Single-residue variants of a nanobody against a Rap1a immunity protein domain

The target was a Rap1a immunity protein domain-containing protein from Pseudomonadota.

Target sequence: MRRVALICMLSASVASQAQEVRTWHFSGADLIAAMEGKMPSEIRDASLGRQFSSAYAQAYVSGIADQTQGTVWCTRTGVLPHELKDRVHSYLTALPDSRLKTNAGPLVGEALARSFPCR

Starting nanobody (VHH), numbered sequentially along its chain: QVQLQESGGGLVQAGGSLRLSCAASGYIDGIFKTGWYRQAPGKEREFVAAIYYDGGTDYADSVKGRFTISRDNAKNTVYLQMNSLKPEDTAVYYCAALAVDDDGLRRYWGQGTQVTVSS

Here is the predicted structure of the unmutated complex.
Amino acid sequence: MRRVALICMLSASVASQAQEVRTWHFSGADLIAAMEGKMPSEIRDASLGRQFSSAYAQAYVSGIADQTQGTVWCTRTGVLPHELKDRVHSYLTALPDSRLKTNAGPLVGEALARSFPCR
Amino acid sequence: QVQLQESGGGLVQAGGSLRLSCAASGYIDGIFKTGWYRQAPGKEREFVAAIYYDGGTDYADSVKGRFTISRDNAKNTVYLQMNSLKPEDTAVYYCAALAVDDDGLRRYWGQGTQVTVSS
């Protein structure tokens, strides 16, 4: 009797905790941390770790930008990579925490669409 | 997936008014912005107006003061009120939305509705 009751309670607890499976790598909050040089890495040197973190964030933003240019966001003259990152950082830091817990990919798209709308 | 259905186009005399409607269906919770573009024969498609998820609006200079974009969240419908219409407003008007789907943030188009402004 005790073992059966314990199994039932554990099963209920596990089912409640398994409501959502994350299939993407970065949340909006993770991307903010990376932009600010705070992404966790195996790099022991602090200065190189910060540089890697910033470069990773830039590459993340640039990948989304290249995929979505011409449909989600538009430019006639080009936009420098650091300007893309700066606009994304500003947009993300204004979002509520509930939005920042979601997939960063679409959030980058929103930021770019707000700053560089297709006309 | 998001589906957009325009209505309200037609023939109107210069100085008159029309109201265009864009009803959204499907997965509408992910809509970031909805707007209107227009294309006259032999010309490039141009931006007219947009409304963002947070209620912010944007207008092309050529329509400011004459056109008003609005949203009825209960009906999932975006409206374009067009007043003081001019012959140069003659075009096919397209509803467009930016929305999150399975593949990220994407742009969706309606079929277009003809607006013809006679002298």

All structures and outcomes below were predicted by computation, and none was measured.

(1) The V100W change, in CDR3 of the binder, gave a poorer predicted binder than the starting design, which remained the incumbent. V100 had packed against P106 in a target helix, whereas the variant could not be placed reliably. The indole ring was probably too bulky for this spot.

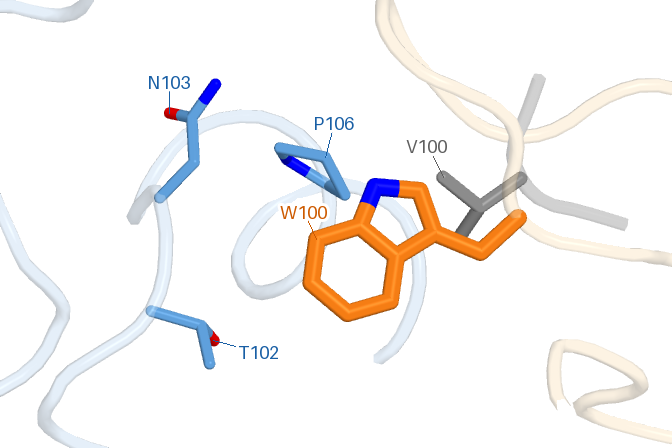
V100W near target T102, N103 and P106, with the old side chain gray, the new one orange and target residues blue. Throughout, dashed lines are the polar contacts of just the one model drawn; the discussion ignores those that don't recur across predictions.

(2) V100T produced a far better predicted binder and was carried forward. Threonine, branched like valine and similar in size, kept the packing on target P106. Its hydroxyl may have suited the polar surroundings near target E110, but no new contact accounted for the gain.

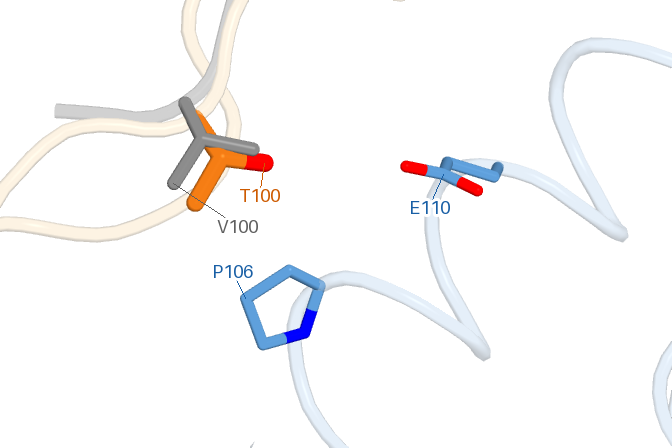
V100T beside target P106 and E110.

(3) With R107G in CDR3, the nanobody was a far poorer predicted binder, and the incumbent stood. R107, hydrogen-bonded to the backbone of target T71 in the starting design, only grazed target T71 and C118 in the incumbent. The glycine variant nevertheless had no reliable pose, perhaps because the loop became too flexible.

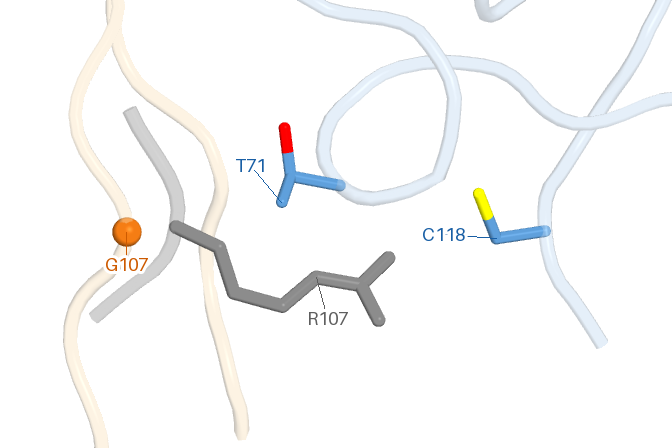
R107G with target T71 and C118.

(4) Y59E, in CDR2, yielded a comparable predicted binder and was not kept. The backbone hydrogen bond from Y59 to target R119 dwindled to a glancing contact, which suggested that this bond contributed little.

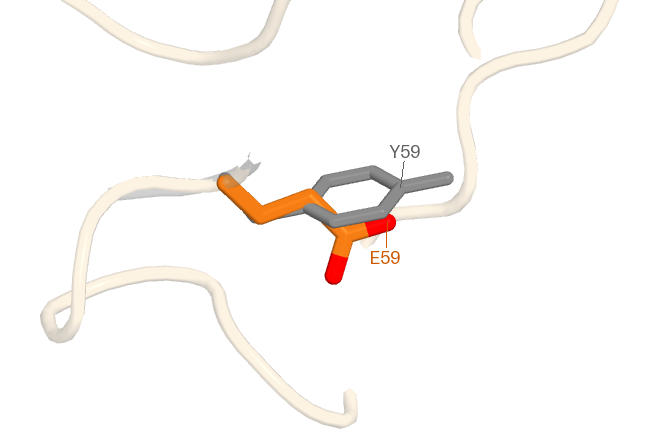
Y59E, with no target residue close enough to draw.

(5) A far poorer predicted binder resulted from Y52P in CDR2, and the change was dropped. The tyrosine had lain against R114 in a target helix; with proline, no dependable complex was modelled. Aromatic rings pack well against arginine, so losing the ring was a plausible cause, possibly compounded by backbone strain.

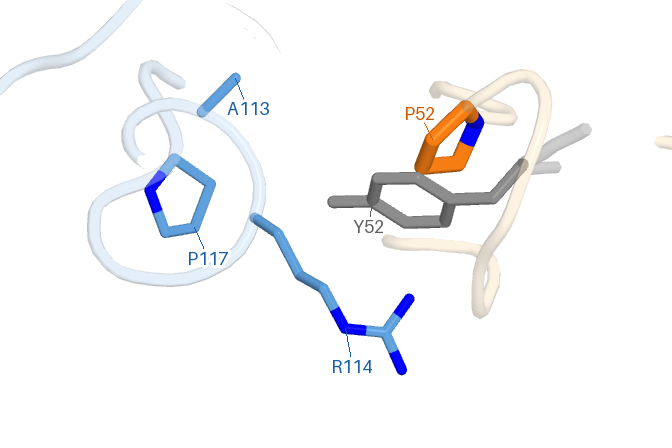
Y52P facing target A113, R114 and P117.

(6) The Y52R variant was also a far poorer predicted binder and was discarded. The packing on target R114 gave way to an uncertain placement. Besides removing the ring, this change put a positive charge beside another, which may have added repulsion.

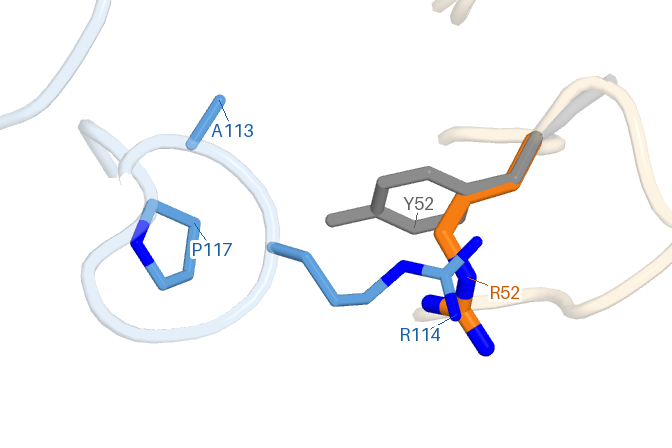
Y52R laid onto the incumbent's pose, with target A113, R114 and P117.

(7) F32V, in CDR1, made the nanobody a poorer predicted binder and was not retained. Valine still packed on target E110, but contacts shifted elsewhere. Binder K33 replaced binder Y37 in hydrogen bonding to the backbone of target C118, and binder Y53 settled against target Y91 and R114. These gains apparently did not make up for the lost ring and Y37 bond.

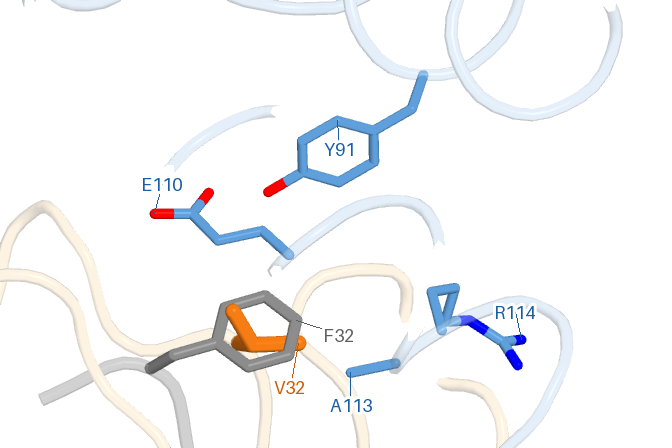
F32V among target Y91, E110, A113 and R114.

(8) Y59W left the nanobody about as good a predicted binder as before, so the incumbent stayed. The backbone hydrogen bond to target R119 persisted, consistent with a position whose side chain mattered little to the interface.

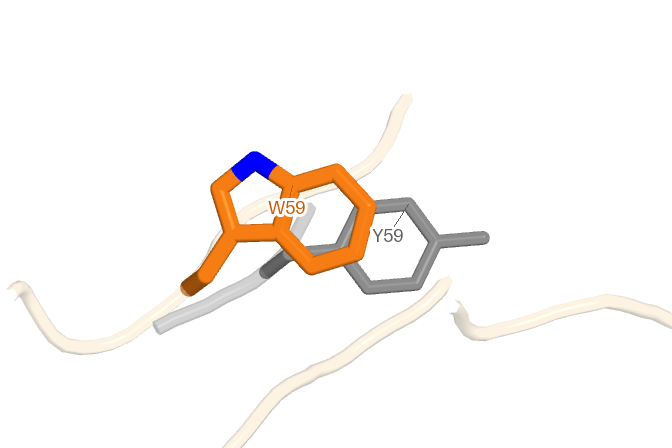
Y59W, with no target residue in drawing range.

(9) The CDR1 change I28T gave a similar predicted binder and was not adopted. Neither isoleucine nor threonine held a lasting contact with the target, which probably explained why a smaller, more polar residue was tolerated.

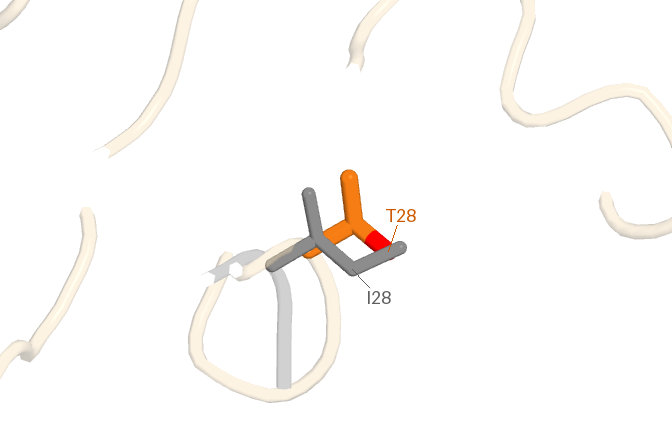
I28T, with no target residue near enough to show.

(10) Y53N, in CDR2, led to a far poorer predicted binder and was rejected. Y53 had only brushed target Y91, L95 and R114, and asparagine made no persistent contact. Such light contacts did not readily explain so large a loss; the ring may have covered the interface edge or supported its own loop.

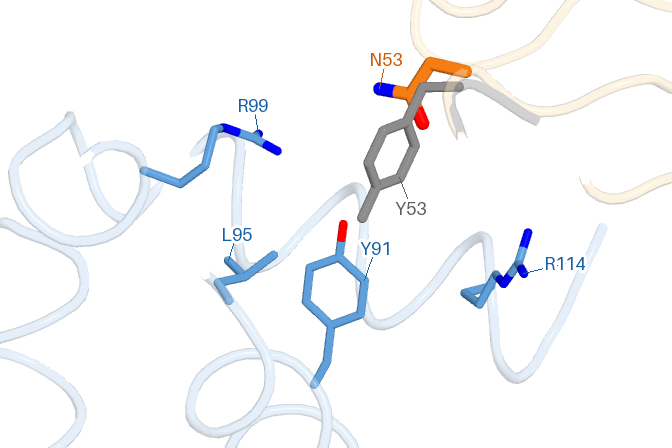
Y53N near target Y91, L95, R99 and R114.

(11) With Y59H, the variant was neither a better nor a poorer predicted binder, and the incumbent was unchanged. As with glutamate, the backbone hydrogen bond to target R119 faded to a marginal contact at no evident cost.

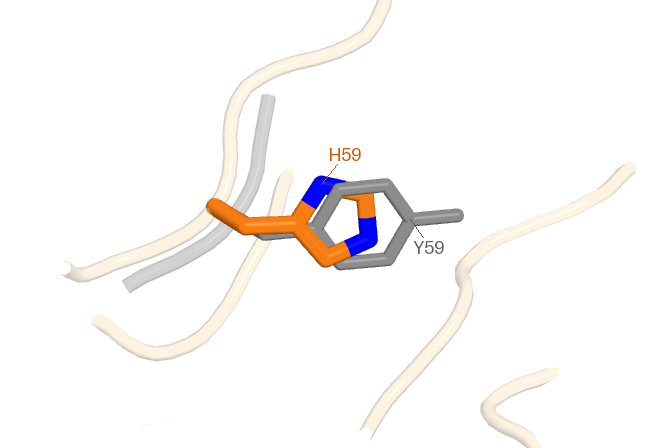
Y59H, with no target residue close enough to appear.

(12) F32M was a poorer predicted binder than the incumbent and was set aside. Methionine kept the packing on target E110 and also reached target A113 and R114. Binder Y53 gained packing on target Y91 and binder T100 a hydrogen bond to target E110, while binder Y37 lost its bond to the backbone of target C118. Wider contact from a flexible chain seemed a poor substitute for the rigid ring.

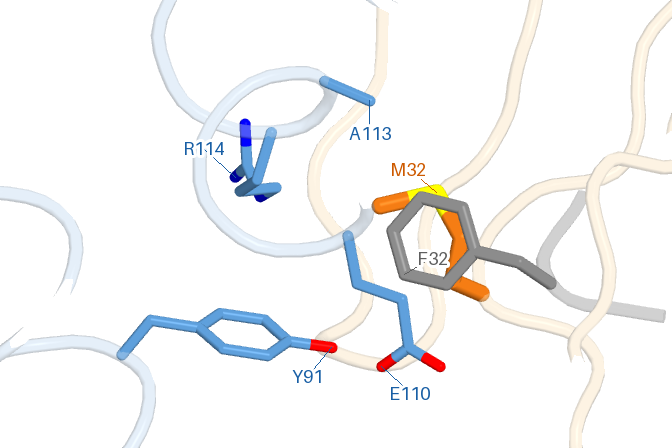
F32M with target Y91, E110, A113 and R114.

(13) The CDR2 change D58W gave a far poorer predicted binder and was not kept. D58 had formed a salt bridge with R119, the last residue of the target chain, and the variant found no convincing pose. Tryptophan removed the complementary charge and added bulk, either of which could have been responsible.

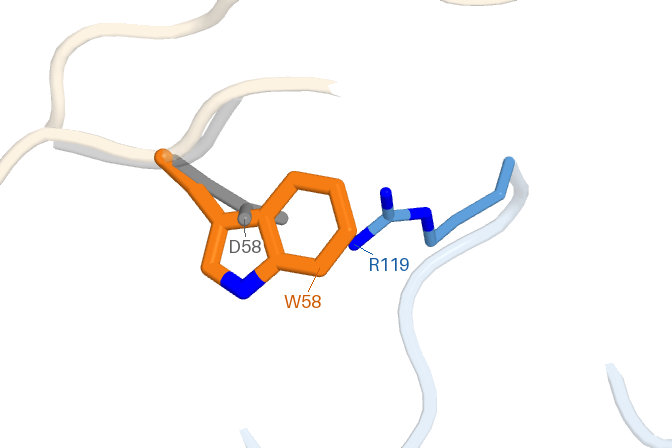
D58W laid onto the incumbent's pose, beside target R119.

(14) Y52Q made a far poorer predicted binder, leaving the incumbent in place. Without tyrosine against target R114, the complex again could not be modelled with confidence. Glutamine is uncharged and does not constrain the backbone as proline does, so the missing ring was the simplest explanation common to the changes at this position.

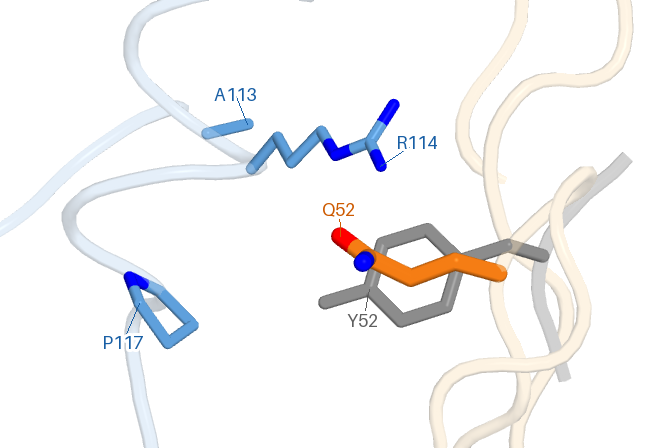
Y52Q opposite target A113, R114 and P117.

(15) R107P gave a better predicted binder, which became the incumbent with V100T retained. Where arginine had only skimmed target T71 and C118, proline packed against T71. Given the opposite result with glycine, proline may have helped both by making this contact and by stiffening the end of CDR3.

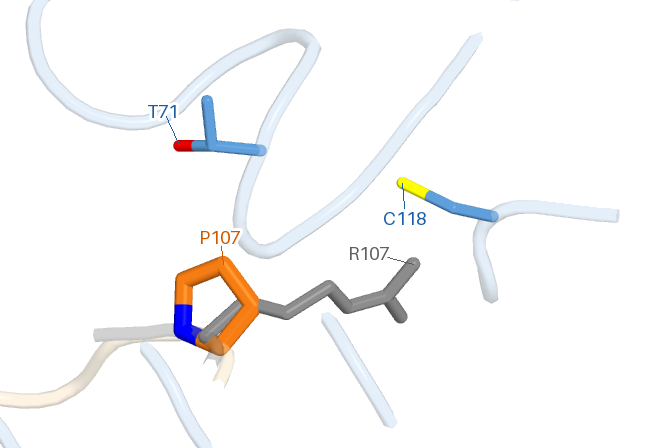
R107P next to target T71 and C118.

(16) Against the new incumbent, F32R was a far poorer predicted binder and was discarded. F32 had rested on target Y91 and E110, whereas the variant had no trustworthy placement. Although arginine could in principle pair with target E110, it removed the ring and brought positive charge near target R99 and R114, both probably unfavorable.

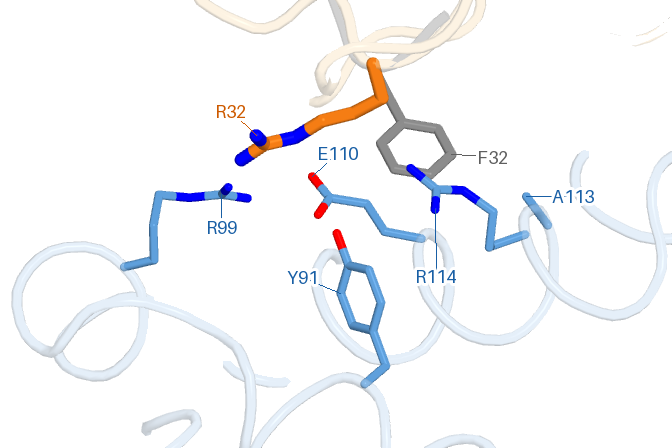
F32R laid onto the incumbent's pose, with target Y91, R99, E110, A113 and R114.

(17) D54T, in CDR2, resulted in a far poorer predicted binder and was dropped. Aspartate had formed a salt bridge with target R114, which neutral threonine could not reproduce, and the variant's pose was uncertain. The result suggested that this arginine needed a charged partner as well as aromatic packing.

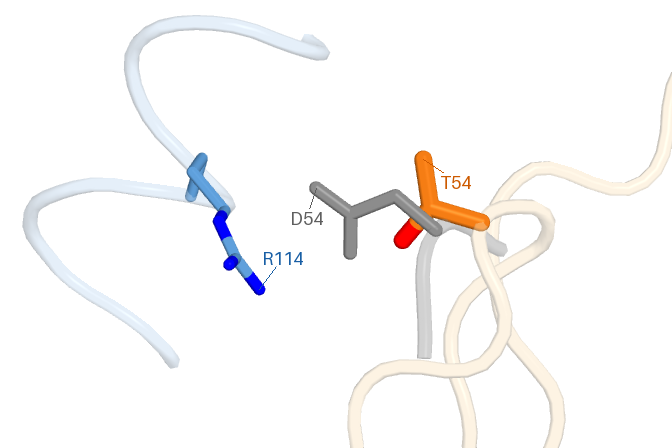
D54T beside target R114.

(18) A better predicted binder came from G104I in CDR3, and the change joined V100T and R107P in the incumbent. Glycine had lightly touched target P106, and isoleucine held no stable target contact, so the contacts did not explain the gain. A branched residue in place of glycine may have steadied the loop.

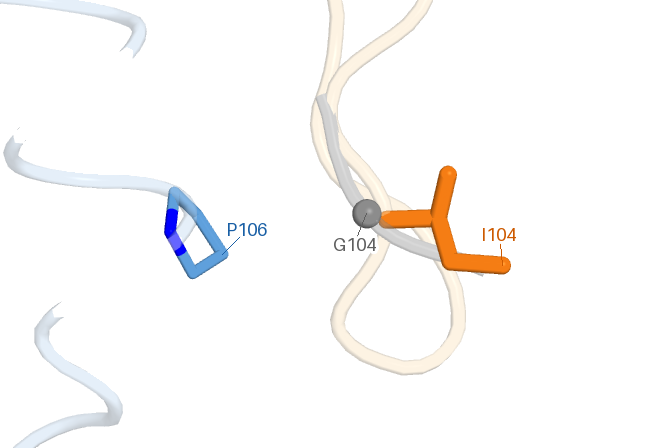
G104I near target P106.

(19) The F32L variant was a far poorer predicted binder and was not adopted. F32 had packed on target Y91, E110 and R114, but leucine kept only E110, and binder L105 lost its packing on target P106. Hydrophobic character alone appeared insufficient, as it had with valine and methionine.

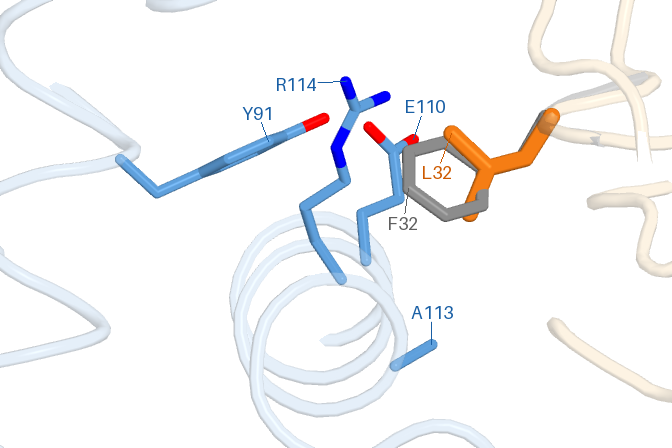
F32L amid target Y91, E110, A113 and R114.

The best design overall carried V100T, G104I and R107P. It was a far better predicted binder than the starting nanobody, and its interface was modelled with confidence.

Final sequence: QVQLQESGGGLVQAGGSLRLSCAASGYIDGIFKTGWYRQAPGKEREFVAAIYYDGGTDYADSVKGRFTISRDNAKNTVYLQMNSLKPEDTAVYYCAALATDDDILRPYWGQGTQVTVSS

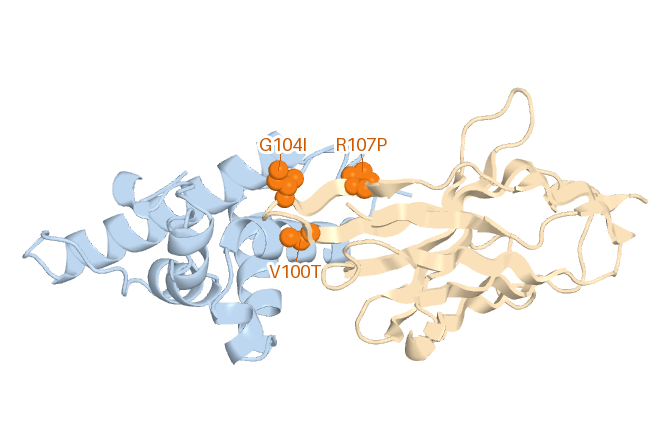
The whole final complex, with the target pale blue, the binder pale orange and side chains that differ from the start as orange spheres.

The predictions favored a binder that met target R114 with both aromatic and acidic side chains: tyrosine at binder position 52, aspartate at 54, and phenylalanine at 32, which also lay against target Y91 and E110. Tyrosine was preferred to asparagine at 53 despite its light contacts. Target R119 was met in a similar way, by a salt bridge from binder D58 and packing from framework F47.

In CDR3, the predictions favored a small, polar threonine at 100 against target P106, along with isoleucine at 104 and proline at 107, which may have acted mainly through loop shape. Binder L98 and L105 supplied hydrophobic packing on target V72, with L105 extending to target P106, G109 and E110. Binder D103 lay against target N103, and framework Y37 hydrogen-bonded to the backbone of target C118. Binder Y37, F47, L98, D103 and L105 were never varied, so their roles rested on modelled contacts alone.

Binder positions 28 and 59 tolerated the changes tried. The changes to avoid, according to the predictions, were removing the rings at 32, 52 or 53, giving up the acids at 54 or 58, and placing a bulky tryptophan at 100 or a flexible glycine at 107.